Q: A tryptophan stands exposed on a helix of EspR, a DNA-binding nucleoid-associated protein of mycobacteria, and a nanobody is modelled against it. These are the two sequences, each numbered sequentially along its own chain rather than by an antibody scheme.
Target, EspR: MSTTFAARLNRLFDTVYPPGRGPHTSAEVIAALKAEGITMSAPYLSQLRSGNRTNPSGATMAALANFFRIKAAYFTDDEYYEKLDKELQWLCTMRDDGVRRIAQRAHGLPSAAQQKVLDRIDELRRAEGIDA
Starting nanobody: QVQLVESGGGLVQPRGSLRLSCAASGFTIDGNPISWYRQAPGKEREMVSTIFFLLGLENYSDSVKGRFTISRDNAKNTVYLHMNSLKPEDTAVYYCNAPNVGGGPWGQGTQVTVSS

Modelled complex:
Amino acid sequence: MSTTFAARLNRLFDTVYPPGRGPHTSAEVIAALKAEGITMSAPYLSQLRSGNRTNPSGATMAALANFFRIKAAYFTDDEYYEKLDKELQWLCTMRDDGVRRIAQRAHGLPSAAQQKVLDRIDELRRAEGIDA
Amino acid sequence: QVQLVESGGGLVQPRGSLRLSCAASGFTIDGNPISWYRQAPGKEREMVSTIFFLLGLENYSDSVKGRFTISRDNAKNTVYLHMNSLKPEDTAVYYCNAPNVGGGPWGQGTQVTVSS
């Protein structure tokens, strides 16, 4: 069962962005494409991301792939998609130097101590308003 | 059978260089990120570098950035760690790992010793 174009596009937004910041916004993508002479409206990109438009042109796919610096085959070739998605999964795991260091420091703790770390993480997430 | 074999370790003097090899069999490195880790005596295993083949990215820990370079040879199904400007604190057993393949196989490691 193949993933949709919208699912693949949103995966790129969620995972492919520069170190030290968060994901690109749709506005950033539109501005970058405009700087390269490619017009894409905010409503159109919104429709692609929501799945309300499902068959973008090859030119549209190439423009989006070029922004994320990947091959357009990611959108059209299921075997290529699955290979790249494995790299995206590991990229997410390794991206955050702080998160990676926390995981490394937790390695070797007894299970009860690991639970105390998880409890503290949950407290901090609530304090930051990340989990409601 | 999925396997990783490290080689190329040895004894070097400070500021010396080595090239480590990680030869993969039973899977292709294309589309499967490969990481180098190291473990010094009495210390935890720590990440050194990762190569992402399809994304075209290389990642380095701060302790080795600018001194180590990771690369690949897809025809030999092998990943390399080029280590330059070696320091005594680089002394460790070096392992390669393919986290997205099977149970995330590890090699048996190769010893690098930098004399003080």
How does the nanobody meet that tryptophan?

A: The tryptophan is the target's Trp90. In the starting model, the nanobody's Pro33 (CDR1), Phe52 (CDR2) and Pro99 (CDR3) rest against it. Leu54 and Leu55 in CDR2 cover the target's Leu84 and form backbone hydrogen bonds to its Glu87, as does Phe53. The side chain of Asn100 in CDR3 hydrogen-bonds to the backbone of the target's Lys86. Both the structures and the changes in binding discussed here are computed; neither has been measured.

Q: The first candidate carries Gly31Leu + Phe52Tyr + Leu57Ala + Asn100Tyr, touching all three loops. What happens?

A: The group is predicted to be very harmful, so the starting design stays the best design so far. Phe52 had been lying on the target's Glu87, Trp90 and Leu91, and Asn100 had its bond to Lys86; Gly31 and Leu57 made only slight contact. The model finds no reliable placement for the new version, so its contacts can't be read. Added bulk at positions 31 and 100 may be part of the trouble, but that is an inference, and four mutations share the blame.

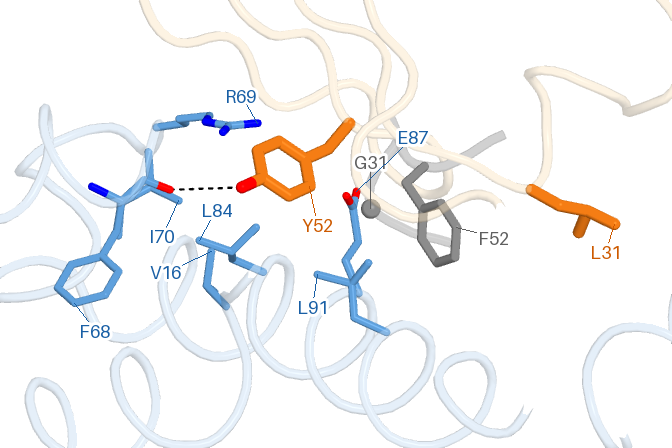
Gly31Leu and Phe52Tyr, old side chains in gray and new ones in orange, near the target's Leu84, Glu87 and Leu91 in blue. These views use one predicted model apiece and draw its polar contacts as dashes; the discussion ignores those that don't recur across predictions.

Q: Next, Thr50Ser + Phe53Pro + Leu57Lys, all in CDR2, with Gly102Lys in CDR3?

A: This candidate is predicted to be helpful, and all four mutations are carried forward. Pro53 now rests its side chain on the target's Glu87, where Phe53 had offered a backbone hydrogen bond. Lys57 trades a faint touch on Leu91 for one on Val16, Ser50 stays at the edge of Trp90 and Met94 as Thr50 did, and position 102 has no steady contact either way. Pro33 even loses its hold on Trp90. These contacts don't explain the gain, and no single mutation can claim it.

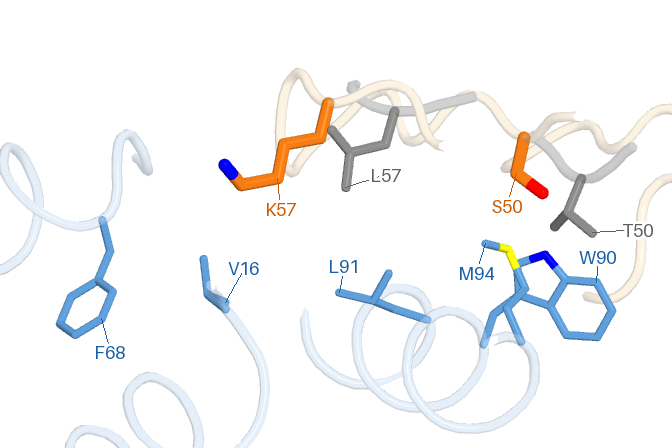
Thr50Ser and Leu57Lys, with the target's Val16, Trp90, Leu91 and Met94.

Q: What does Asn100His do by itself in CDR3?

A: It is predicted to be harmless, neither better nor worse than the best design so far, and it is not kept. Asn100 by now only grazes the target's Lys86 and Glu87, while His100 lies against Lys86 and Trp90. The larger aromatic ring probably accounts for the extra contact, yet that contact brings no computed gain.

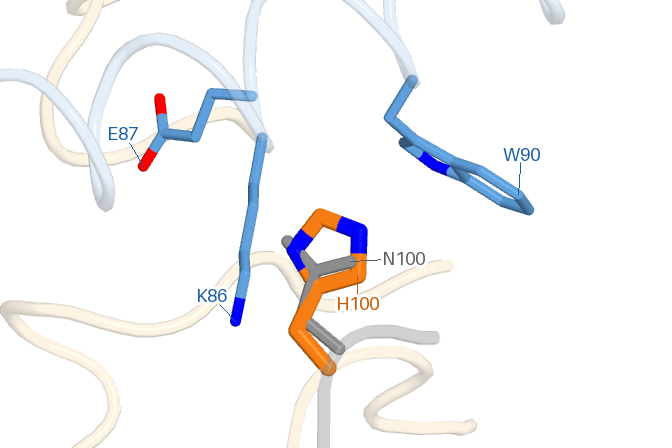
Asn100His beside the target's Lys86, Glu87 and Trp90.

Q: And Leu55Lys, a single mutation in CDR2?

A: Very harmful, by prediction, and it is dropped. Leu55 covers the target's Leu84, Glu87 and Leu88 and holds Glu87 through its backbone; with Lys55 the model loses a dependable pose. Lysine's charge could in principle attract Glu87, but the likelier reading is that a charged chain suits the neighbouring leucines badly. Here one mutation alone carries the result.

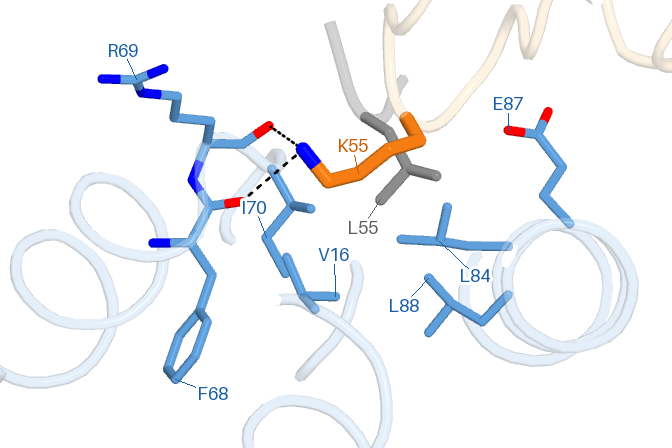
Leu55Lys near the target's Leu84, Glu87 and Leu88.

Q: Suppose the same position turns acidic, with a CDR3 change alongside: Leu55Asp + Pro99Leu?

A: The pair is predicted to be very harmful, and the best design so far stands. Leu55 had the contacts just described, and Pro99 sat on the target's Trp90; neither replacement can be placed with confidence. Asp55 would bring a negative charge close to Glu87, which is a plausible cause, though the share due to Leu99 is unknown.

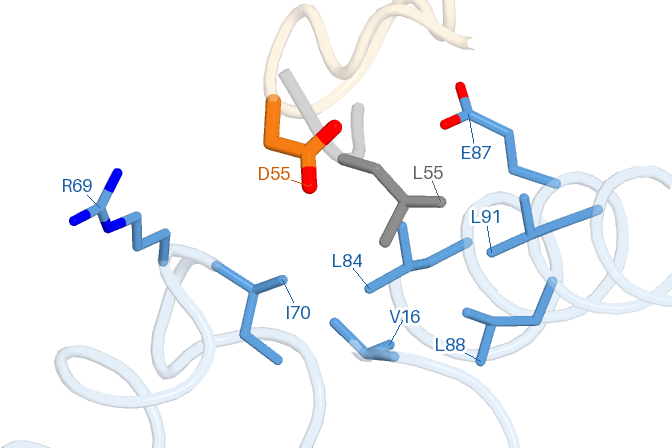
Leu55Asp, laid onto the earlier design's pose, near the target's Leu84, Glu87 and Leu88.

Q: What about Asn59His, alone, at the far end of CDR2?

A: That mutation is predicted to be helpful, and it joins the best design so far. Asn59 only brushed the target's Met94, whereas His59 rests firmly on it. The larger ring probably offers more surface to the methionine, and since nothing else changed, the gain belongs to this mutation.

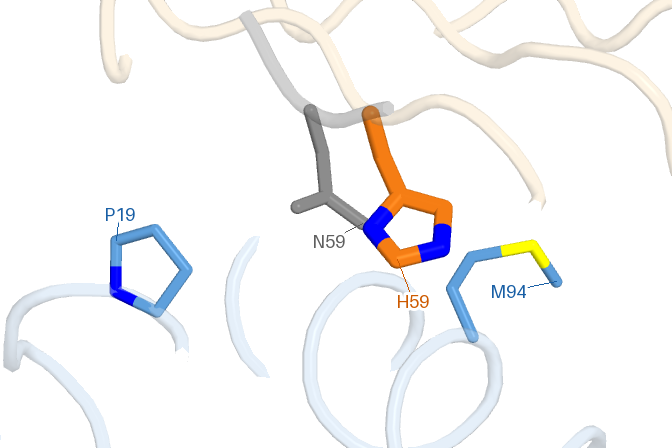
Asn59His beside the target's Pro19 and Met94.

Q: Pro53Leu + Leu54Ile swaps one hydrophobic residue for another at two adjacent CDR2 positions. What is the prediction?

A: Very harmful, and neither is kept. Pro53 leans on the target's Glu87; Leu54 reaches Lys83, Leu84 and Glu87 and adds a backbone hydrogen bond to Glu87. The model no longer settles on a pose. Since both newcomers are still hydrophobic, lost greasiness is an unlikely cause, and the old contacts don't supply a better one.

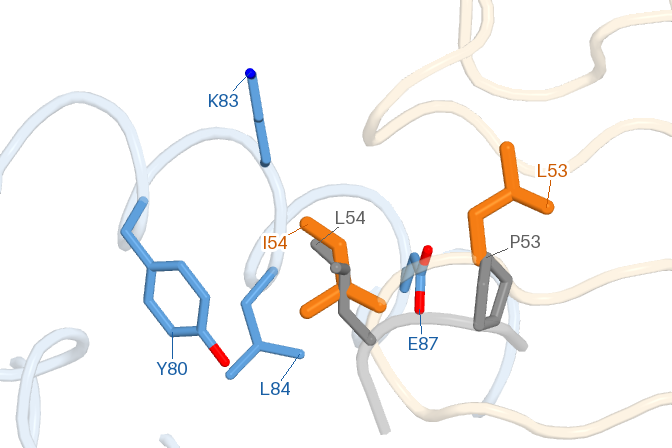
Pro53Leu and Leu54Ile near the target's Tyr80, Lys83, Leu84 and Glu87.

Q: In CDR3, Asn100Val + Gly104Asn?

A: Helpful, according to the prediction, and both are carried forward. Val100 settles against the target's Lys86 and Trp90, which Asn100 grazed or missed. Position 104 has no steady contact before or after, and the framework residue Met47 lets go of Met94. A hydrophobic side chain plausibly suits Trp90, but His100 made the same contacts without a gain, so contact alone doesn't settle it, and Asn104 may contribute.

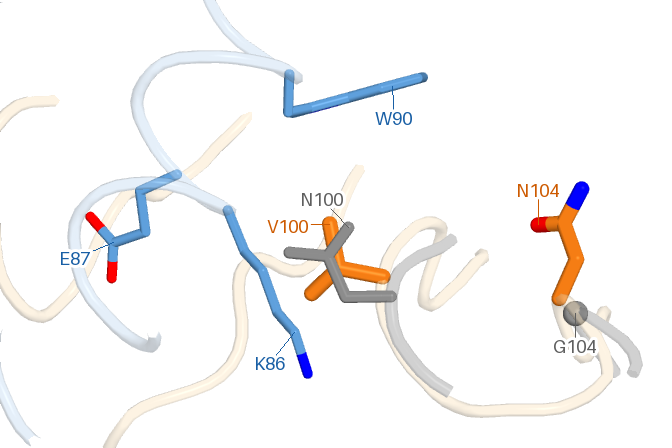
Asn100Val and Gly104Asn, with the target's Lys86, Glu87 and Trp90.

Q: Now a broader set: Phe52Leu + Leu54Trp + Leu55Thr in CDR2 and Pro99Lys in CDR3?

A: As a group these are predicted to be very harmful, and all are dropped. Phe52 spans the target's Glu87, Trp90, Leu91 and Met94, the two leucines cover Leu84 and Glu87, and Pro99 sits on Trp90. No trustworthy pose replaces them. Polar Thr55 and charged Lys99 probably fit this greasy surface poorly, but the four effects can't be separated.

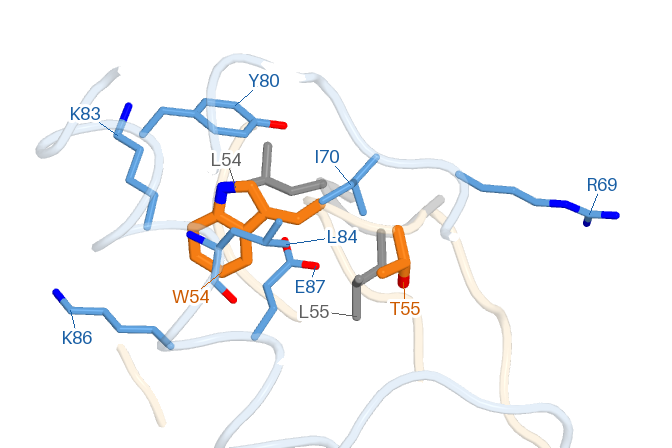
Leu54Trp and Leu55Thr, laid onto the earlier design's pose, near the target's Lys83, Leu84 and Glu87.

Q: What if two positions go back to asparagine, His59Asn + Val100Asn?

A: The reversal is predicted to be harmful, though not drastically, so His59 and Val100 stay. Asn59 again only skims the target's Met94, and Asn100 skims Lys86 and Glu87 without Trp90. Met47 recovers its contact with Met94, which doesn't make up the difference. The smaller, more polar asparagines probably cover less of the surface; how the loss divides between them is open.

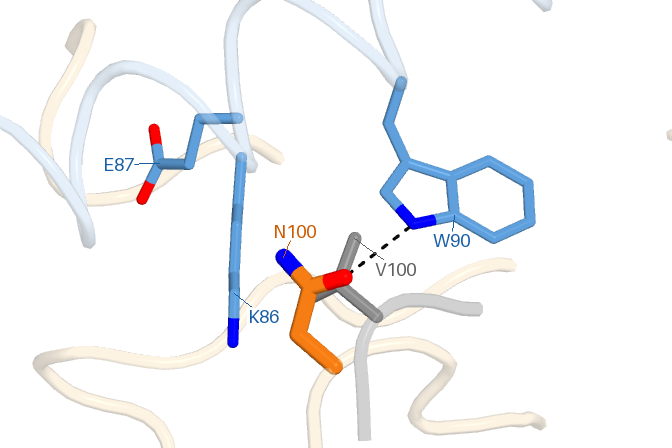
Val100Asn beside the target's Lys86, Glu87 and Trp90.

Q: And Gly31Asn + Leu54Asn + Leu55Tyr + Pro99Trp, across all three loops?

A: This candidate is predicted to be very harmful and is set aside. The contacts of Leu54, Leu55 and Pro99 with the target's Leu84, Glu87 and Trp90 are all put at risk, and the model gives no firm pose in return; Gly31 had only grazed Glu87. Polar Asn54 is a likely poor match for Leu84, but one of four suspects.

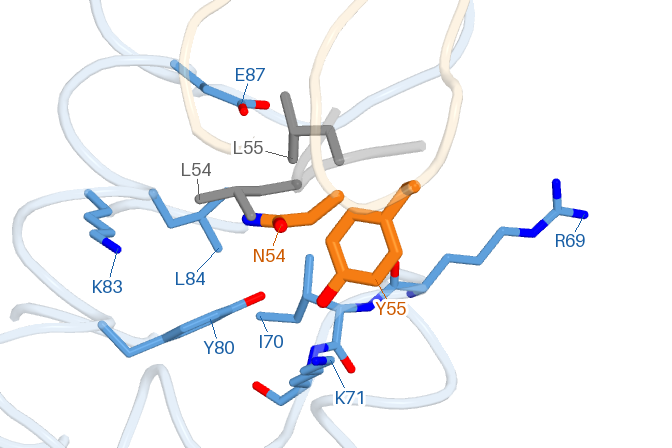
Leu54Asn and Leu55Tyr, laid onto the earlier design's pose, near the target's Lys83, Leu84 and Glu87.

Q: Phe52Gly + Pro53Phe + Leu54Asp in CDR2, plus Pro99Ile in CDR3?

A: Very harmful again in the prediction, with nothing carried forward. Gly52 has no side chain to replace the ring that lay on the target's Trp90, Leu91 and Met94, and Asp54 would bring negative charge towards Glu87. Those are reasonable inferences, but the pose is unreliable and the mutations came together. Phe53 restores the starting residue, and its own effect is hidden.

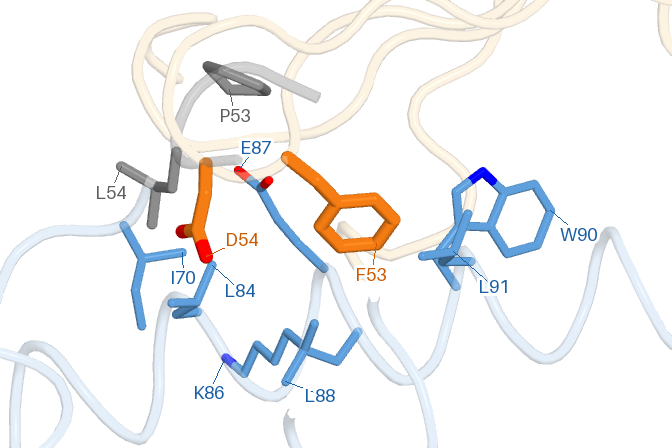
Pro53Phe and Leu54Asp, laid onto the earlier design's pose, near the target's Leu84, Glu87 and Trp90.

Q: What about the two prolines near the tryptophan, Pro33Arg + Pro99Val?

A: Changing both is predicted to be very harmful, so both prolines remain. Pro33 touches the target's Glu87 and Trp90, and Pro99 touches Trp90; the changed version has no dependable pose. Arg33 could attract Glu87 by charge, but any such pull doesn't rescue the pair. Its size may be a problem, though Val99 could be equally responsible.

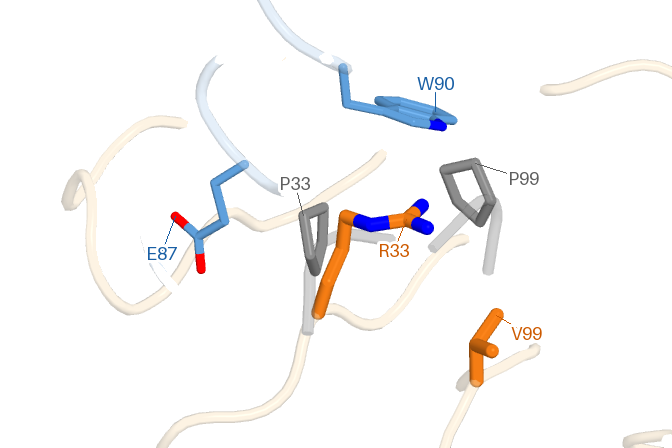
Pro33Arg and Pro99Val beside the target's Glu87 and Trp90.

Q: Ser50Arg + Pro53Tyr, both in CDR2?

A: The prediction is very harmful, and the best design so far is unchanged. Ser50 lies lightly by the target's Trp90 and Met94, and Pro53 rests on Glu87. Both replacements are much larger, so crowding is a fair guess, but without a reliable pose it can't be checked or assigned to either one.

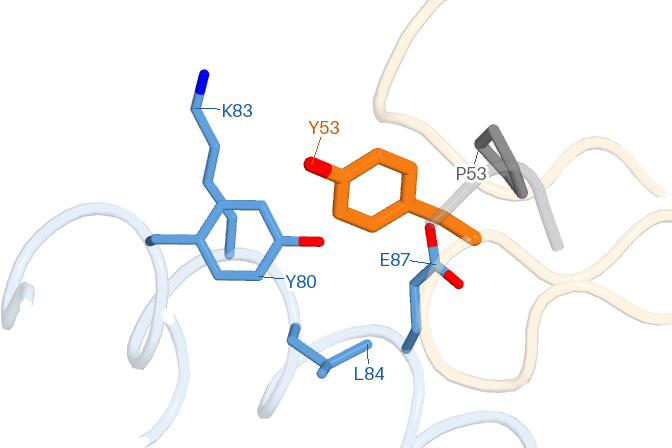
Pro53Tyr, laid onto the earlier design's pose, near the target's Tyr80, Lys83, Leu84 and Glu87.

Q: And Gly31Thr in CDR1 with Glu58Ile in CDR2?

A: Together they are predicted to be helpful, and both are kept. Thr31 rests on the target's Lys83, where Gly31 had only grazed Glu87, and Met47 now meets both Trp90 and Met94. Threonine probably helps simply by having a side chain to offer. Ile58, like Glu58, has no steady contact, yet its share can't be ruled out.

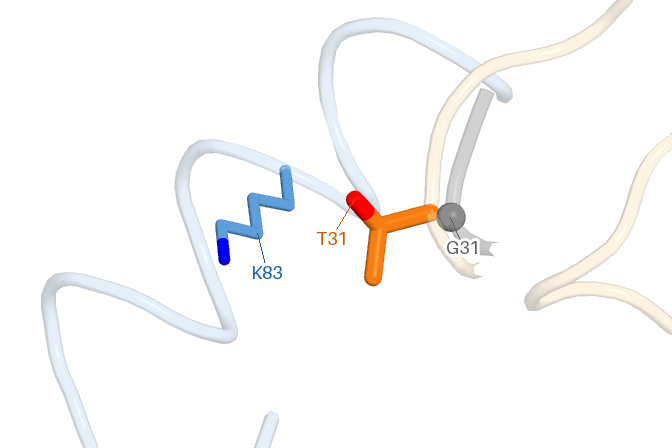
Gly31Thr beside the target's Lys83.

Q: Which design is the best overall, and how does it compare with the start?

A: It is this last one, predicted to bind far better than the starting nanobody, with a confidently modelled interface. It carries Gly31Thr, Thr50Ser, Phe53Pro, Leu57Lys, Glu58Ile, Asn59His, Asn100Val, Gly102Lys and Gly104Asn.
Final nanobody: QVQLVESGGGLVQPRGSLRLSCAASGFTIDTNPISWYRQAPGKEREMVSSIFPLLGKIHYSDSVKGRFTISRDNAKNTVYLHMNSLKPEDTAVYYCNAPVVKGNPWGQGTQVTVSS

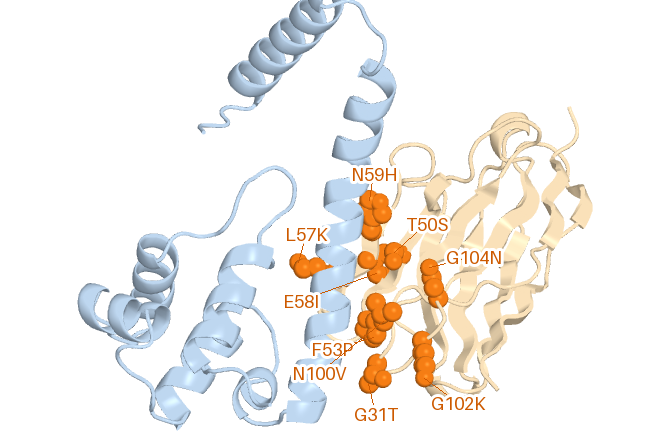
The whole final complex, target in pale blue and nanobody in pale orange, with the side chains that differ from the start as orange spheres.

Q: What, then, does this target want from a binder?

A: The predictions favor a hydrophobic CDR2 laid along the helix. Leucine at 55, against the target's Leu84 and Leu88, has the clearest support: lysine alone was very harmful there, and aspartate, threonine and tyrosine appeared only in very harmful groups. Leu54 looks similar, since isoleucine, tryptophan, asparagine and aspartate all came in such groups, but never alone.

Around Trp90, the predictions favor keeping the aromatic Phe52 and the compact Pro33 and Pro99, again on evidence from combinations only. Pro53 beside Glu87 also seems worth keeping; leucine, phenylalanine and tyrosine there each came in a harmful group.

At the edges, a side chain with more reach pays off: histidine at 59 for Met94, shown on its own, and, less certainly, valine at 100 for Lys86 and Trp90 and threonine at 31 for Lys83. What to avoid most clearly is charge at position 55; more tentatively, acidic residues facing Glu87, and replacing several of the central contacts at once.